User: What is the target, and where does the nanobody sit on it?

Target sequence: MEKLLKILEGNARISLEDMATMINEAPETVAMKMDQMQKAHIINGYRALIDWEKAGVAHVQAIIELRVTPRRDCGFDEVAATIANFEEVDSVLLMSGGYDLSLVVKGTSFQDIALFVAKRLSPIEGVLSTATHFVLKTYKKDGVLYGDEMKDEREYQ

Starting nanobody: EVQLVESGGGLVQPGGSLRLSCAASGFTVSTNYMAWFRQAPGKEREFVAESPSADKINYGASVVGRFTMSRDDSKNTVYLQMNSLRAEDTAVYYCAAQVEVEPGSYEFYWGQGTLVTVSS

Expert: The target is an Lrp/AsnC family transcriptional regulator from Clostridia. Its site combines helical residues between F110 and S122, strand residues between L128 and F134, and loop residues P123 and L136. The nanobody's CDR3 pairs with the strand, backbone to backbone, and reaches the helical face, where CDR1, CDR2 and the framework also make contact.

Numbering is sequential along each chain and follows no antibody scheme. All structures and binding outcomes here are computational estimates, and none has been measured. Each trial starts from the running best, and its swaps carry forward only if it ranks better.

User: What does F108K do in the binder's CDR3?

Expert: F108 rests against target A118 and S122 and makes a backbone hydrogen bond with T130. The swap ranks far worse than the start. No reliable pose emerges, possibly because a flexible, charged lysine is a poor substitute for a ring lying against the helix.

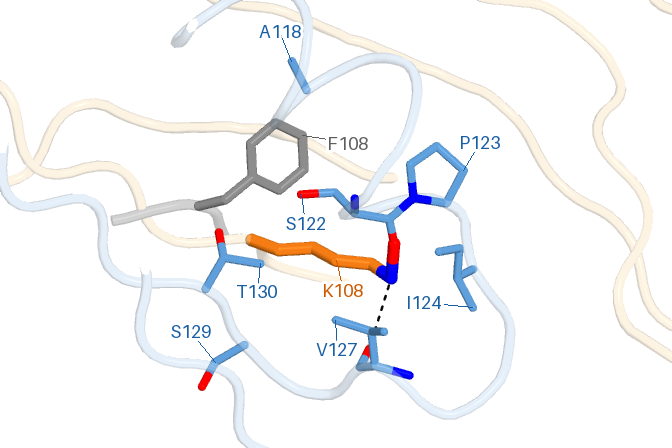
F108K is shown near target A118, S122 and T130, with the old side chain gray, the new one orange and target residues blue. These views use one predicted model apiece and draw its polar contacts as dashes; the text counts only contacts that most of the models share.

User: And Y106L, in the same loop?

Expert: Y106 touches target F134 and pairs with the backbone of T132. With leucine, the design is predicted to bind far more tightly and becomes the running best. L106 keeps both contacts and adds target A114, suggesting that it fits the nonpolar space between helix and strand better.

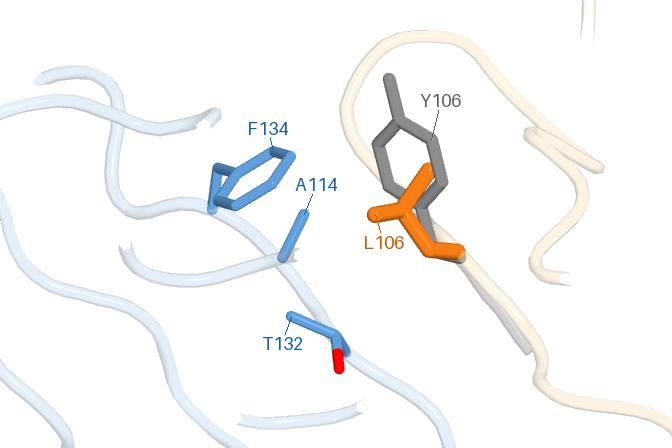
Y106L is shown with target A114, T132 and F134.

User: How does E107N+F108A fare?

Expert: In CDR3, E107 lies against target A131, while F108 covers A118 and S122. This pair scores far below the running best. N107 only grazes the strand, and A108 keeps just the backbone bond to T130. Binder Q98 shifts its packing from target A114 to A118, and binder W110 gains a hydrogen bond to S122. Losing the ring is a plausible cause, though neither swap is isolated.

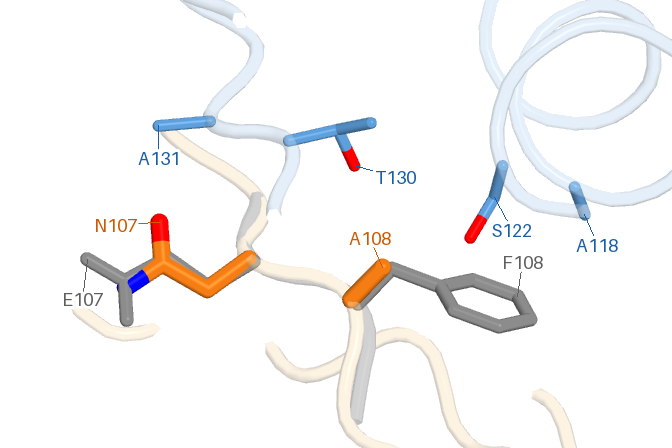
E107N+F108A is shown with target A118, S122, T130 and A131.

User: What about Y33V+Q98M?

Expert: Y33 in CDR1 contacts target L115 and A118. Q98 in CDR3 touches target A114 and hydrogen-bonds to its backbone. The variant ranks far worse, and it cannot be placed confidently on the target. Valine has less reach and methionine lacks glutamine's amide, so either could loosen the hold on the helix.

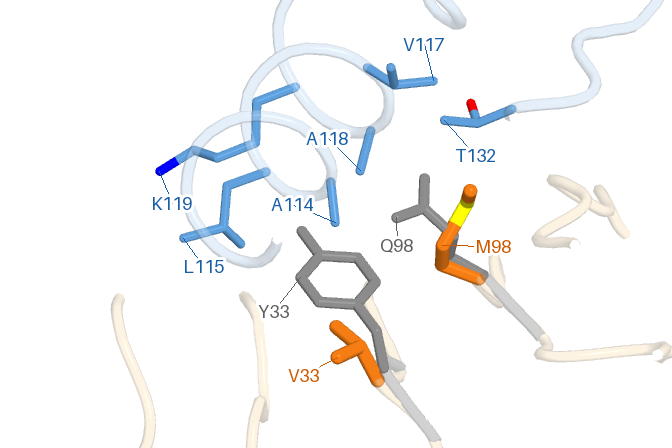
Y33V+Q98M is laid onto the earlier design's pose beside target A114, L115 and A118.

User: What happens with L106I?

Expert: L106 bridges target A114 and F134 while bonding to the T132 backbone. Its isomer is predicted to bind far more weakly. I106 retains all of this and even adds packing against T132, so the contacts don't explain the drop. Branching closer to the backbone may fit less comfortably.

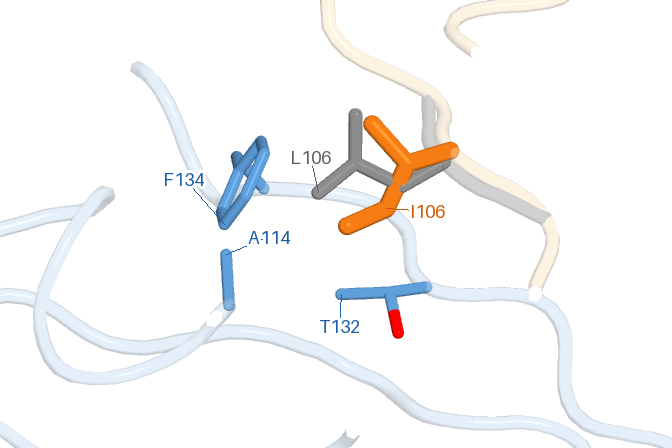
L106I is shown with target A114, T132 and F134.

User: How about P52R+E107M?

Expert: P52 in CDR2 has no consistent contact with the target, and E107 touches target A131. Together the swaps rank better, and both join the running best. R52 reaches target L115, although its positive charge sits near that of K119, and M107 still contacts A131. The gain could come from the added helix contact, a less polar partner for alanine, or both.

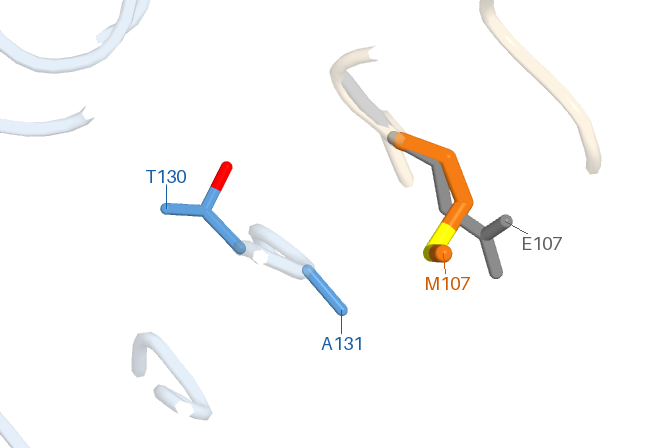
E107M is shown with target T130 and A131.

User: What does F108D give?

Expert: The ring being replaced lies on target A118 and S122. Aspartate scores far below the running best. It touches S122 and T130, keeps the backbone bond and adds another hydrogen bond to T130, but loses A118. Binder R52 also no longer sits close to target K119. Apparently neither an extra polar bond nor that charge separation makes up for the ring.

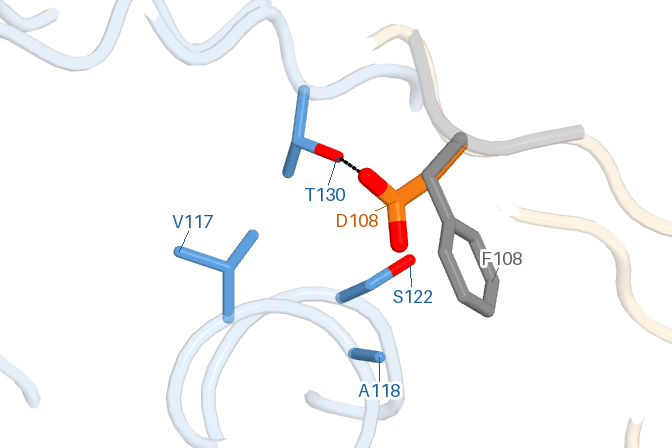
F108D is shown with target V117, A118, S122 and T130.

User: And Q98W?

Expert: Q98 sits against target A114 and bonds to its backbone. Predicted binding is far weaker with tryptophan, and the model finds no dependable arrangement for the complex. The large ring probably cannot reproduce the fit of a slim amide against the helix.

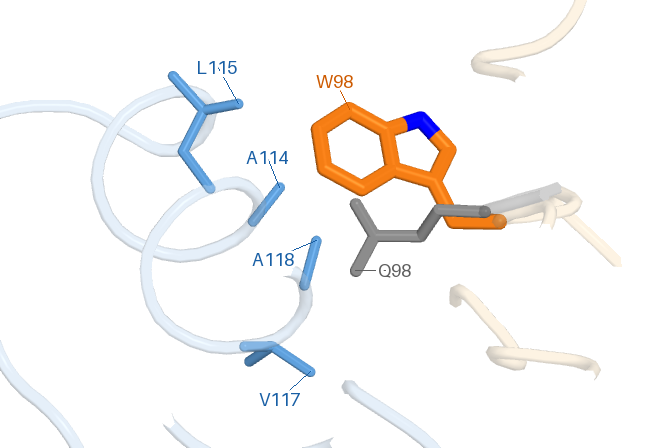
Q98W is shown with target A114, L115, V117 and A118.

User: How does F108L compare?

Expert: F108 links target A118 and S122 with the backbone of T130. Leucine ranks far worse. It still touches both helical residues, but the T130 bond disappears, and contact with target P123 passes from binder W110 to R45. Being hydrophobic seems insufficient here, and the ring's shape may help align the backbone with the strand.

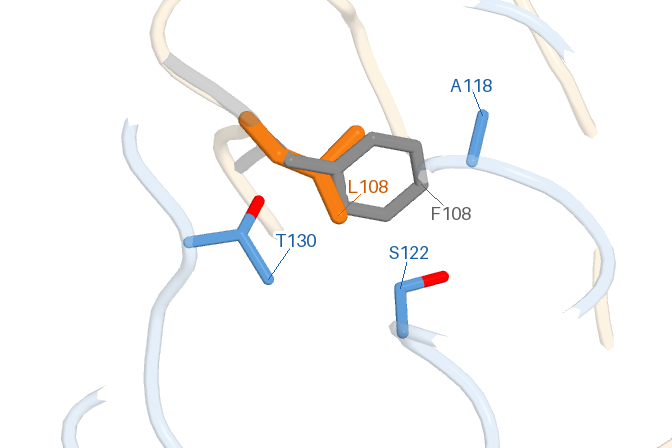
F108L is shown with target A118, S122 and T130.

User: What comes of E50Q, in CDR2?

Expert: E50 forms a salt bridge with target K119. The swap puts the design far below the running best, with no trustworthy pose. Glutamine is about the same size but neutral, which points to the negative charge as the important feature.

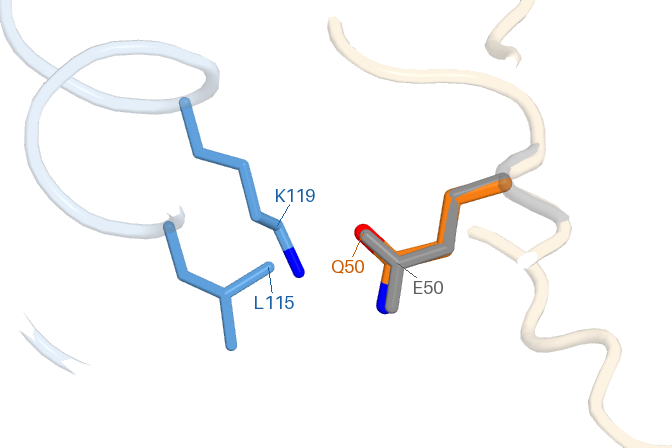
E50Q is laid onto the earlier design's pose beside target L115 and K119.

User: What about Y33F?

Expert: Y33 leans on target L115 and A118. Without its hydroxyl, the design is expected to bind far more weakly. F33 keeps A118 but loses L115. The hydroxyl may supply reach or help orient the ring, although no hydrogen bond from it to the target is evident.

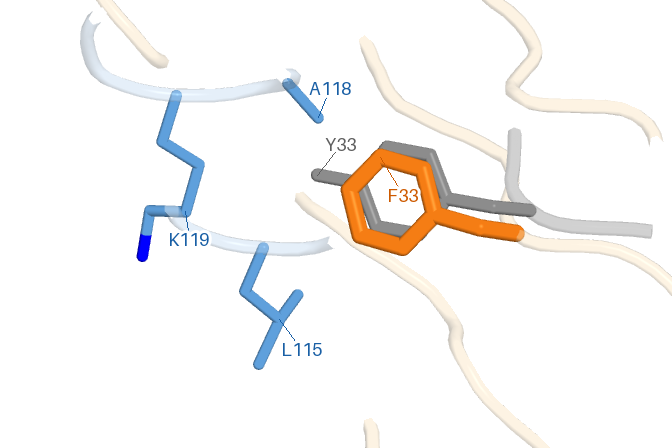
Y33F is shown with target L115, A118 and K119.

User: And S105Y, in CDR3?

Expert: S105 hydrogen-bonds to target H133. This trial ranks about level with the running best, so serine stays. Y105 gives up the bond and lies against target A131 and H133, an exchange that seems roughly even.

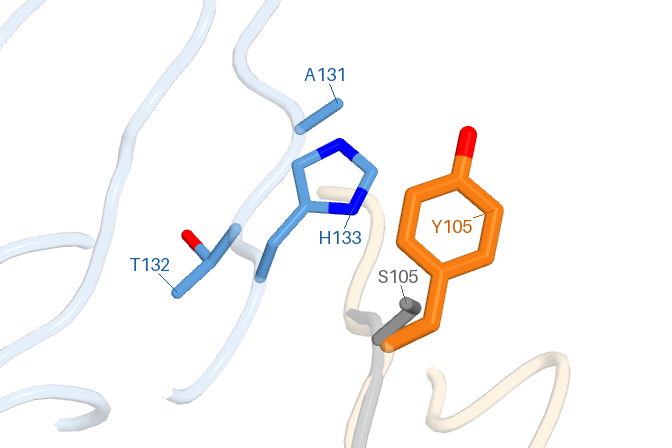
S105Y is shown with target A131, T132 and H133.

User: How does Y33L+S105T do?

Expert: Y33 contacts target L115 and A118, and S105 bonds to target H133. The combination ranks worse. T105 keeps that bond and adds packing against H133, but L33 only brushes the helix. Binder E50 loses its salt bridge to target K119, and binder R52 is no longer near that lysine. The helix side looks the likelier cause, though the swaps are not separated.

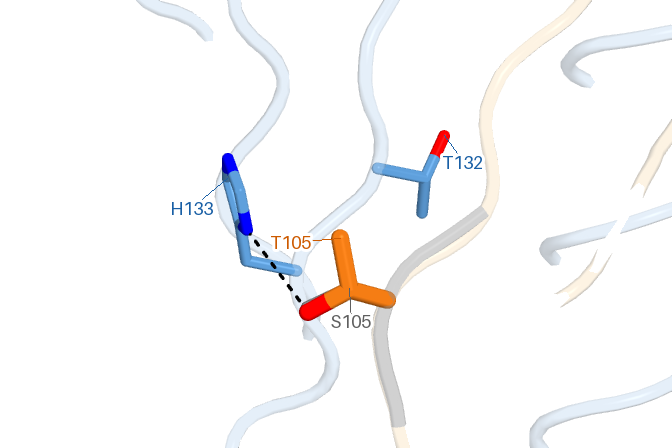
S105T is shown with target T132 and H133.

User: What does L106Y do at this stage?

Expert: L106 touches target A114 and F134 and pairs with T132. Restoring the original tyrosine scores below the running best. Y106 keeps F134 and the backbone bond but loses A114, supporting the idea that leucine's shape suits the gap between helix and strand.

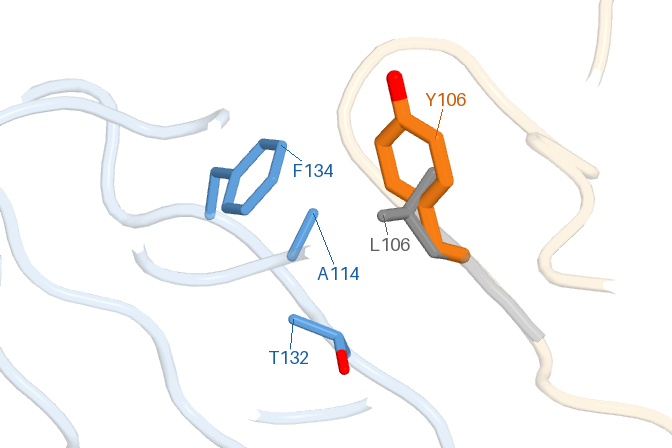
L106Y is shown with target A114, T132 and F134.

User: What happens with Y33Q+R52F?

Expert: Both binder residues touch target L115, with Y33 also on A118 and R52 near K119. Modelled binding is far weaker. Q33 makes only glancing contact with the helix, and F52 meets target Q111 instead. Binder F37 gains target A118 and K119, binder R45 gains P123, and binder L106 loses A114. This suggests a shifted interface that cannot be blamed on either swap alone.

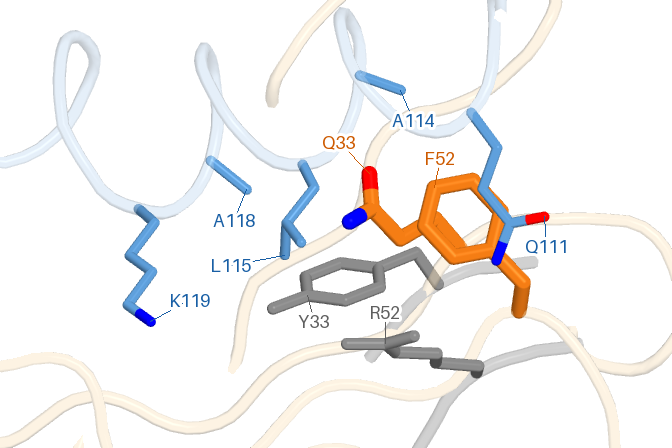
Y33Q+R52F is shown with target Q111, A114, L115, A118 and K119.

User: And F108Y?

Expert: F108 rests on target A118 and S122, with its backbone bonded to T130. Adding a hydroxyl ranks far worse. Y108 keeps the helix contacts and gains a hydrogen bond to the A118 backbone, but loses the one to T130. Accommodating the hydroxyl may pull the residue away from the strand.

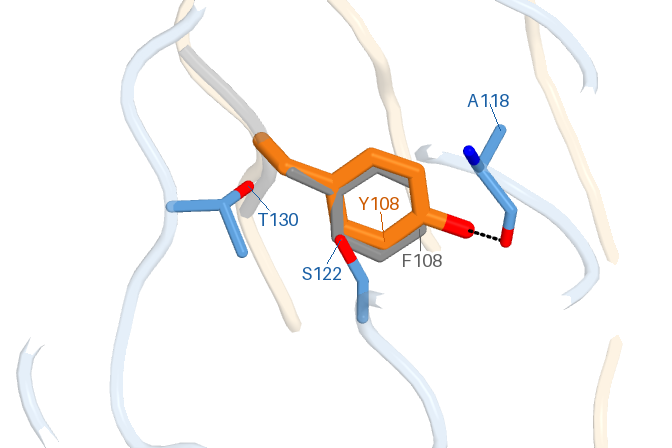
F108Y is shown with target A118, S122 and T130.

User: What does G104Y do in CDR3?

Expert: G104 has only a backbone hydrogen bond with target F134. The tyrosine variant is predicted to bind more tightly and becomes the running best. Y104 preserves the bond and lays its ring against target F110, F134 and L136, probably covering a hydrophobic patch that glycine leaves open.

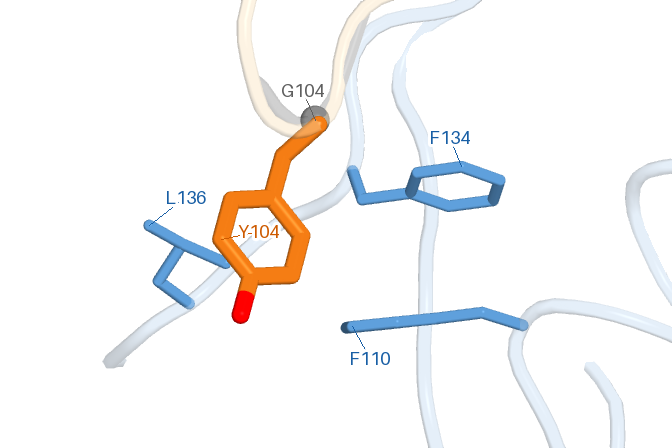
G104Y is shown with target F110, F134 and L136.

User: Which design is best overall?

Expert: It carries P52R+G104Y+Y106L+E107M, ranks far better than the start and has a confidently predicted interface.

Final sequence: EVQLVESGGGLVQPGGSLRLSCAASGFTVSTNYMAWFRQAPGKEREFVAESRSADKINYGASVVGRFTMSRDDSKNTVYLQMNSLRAEDTAVYYCAAQVEVEPYSLMFYWGQGTLVTVSS

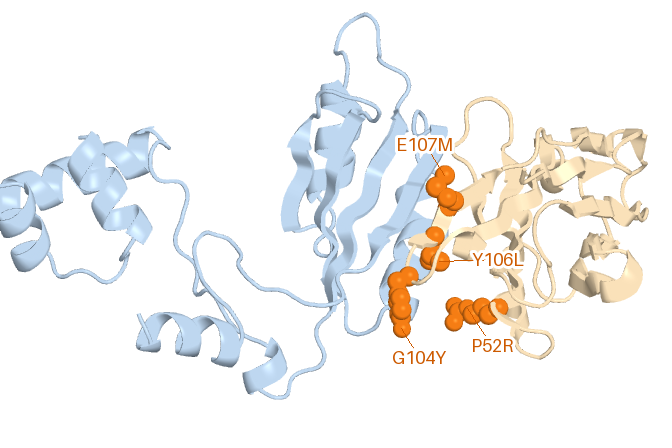
The whole final complex is shown with the target pale blue, the binder pale orange and the side chains that differ from the start as orange spheres.

User: So what does this target want from a binder?

Expert: The predictions favor a CDR3 whose positions 104, 106 and 108 pair with the backbone of target F134, T132 and T130, while closely fitting side chains cover the neighbouring surface. That means tyrosine at 104 for the hydrophobic patch, leucine at 106 between helix and strand, and phenylalanine at 108 against target A118 and S122.

Along the helix, they favor binder Y33 on target L115 and A118, the amide of Q98 at target A114, and the negative charge of E50 opposite target K119. Framework residues F37, F47 and W110 add contacts but are not varied. Binder R52 and M107 are favored as a pair, and position 105 accepts serine or tyrosine.

The predictions argue against neutralizing E50, putting tryptophan at 98 or replacing F108 with a small, charged or aliphatic residue. Even the conservative swaps Y33F, L106I and F108Y rank far worse, so exact shape appears to matter as much as chemical class.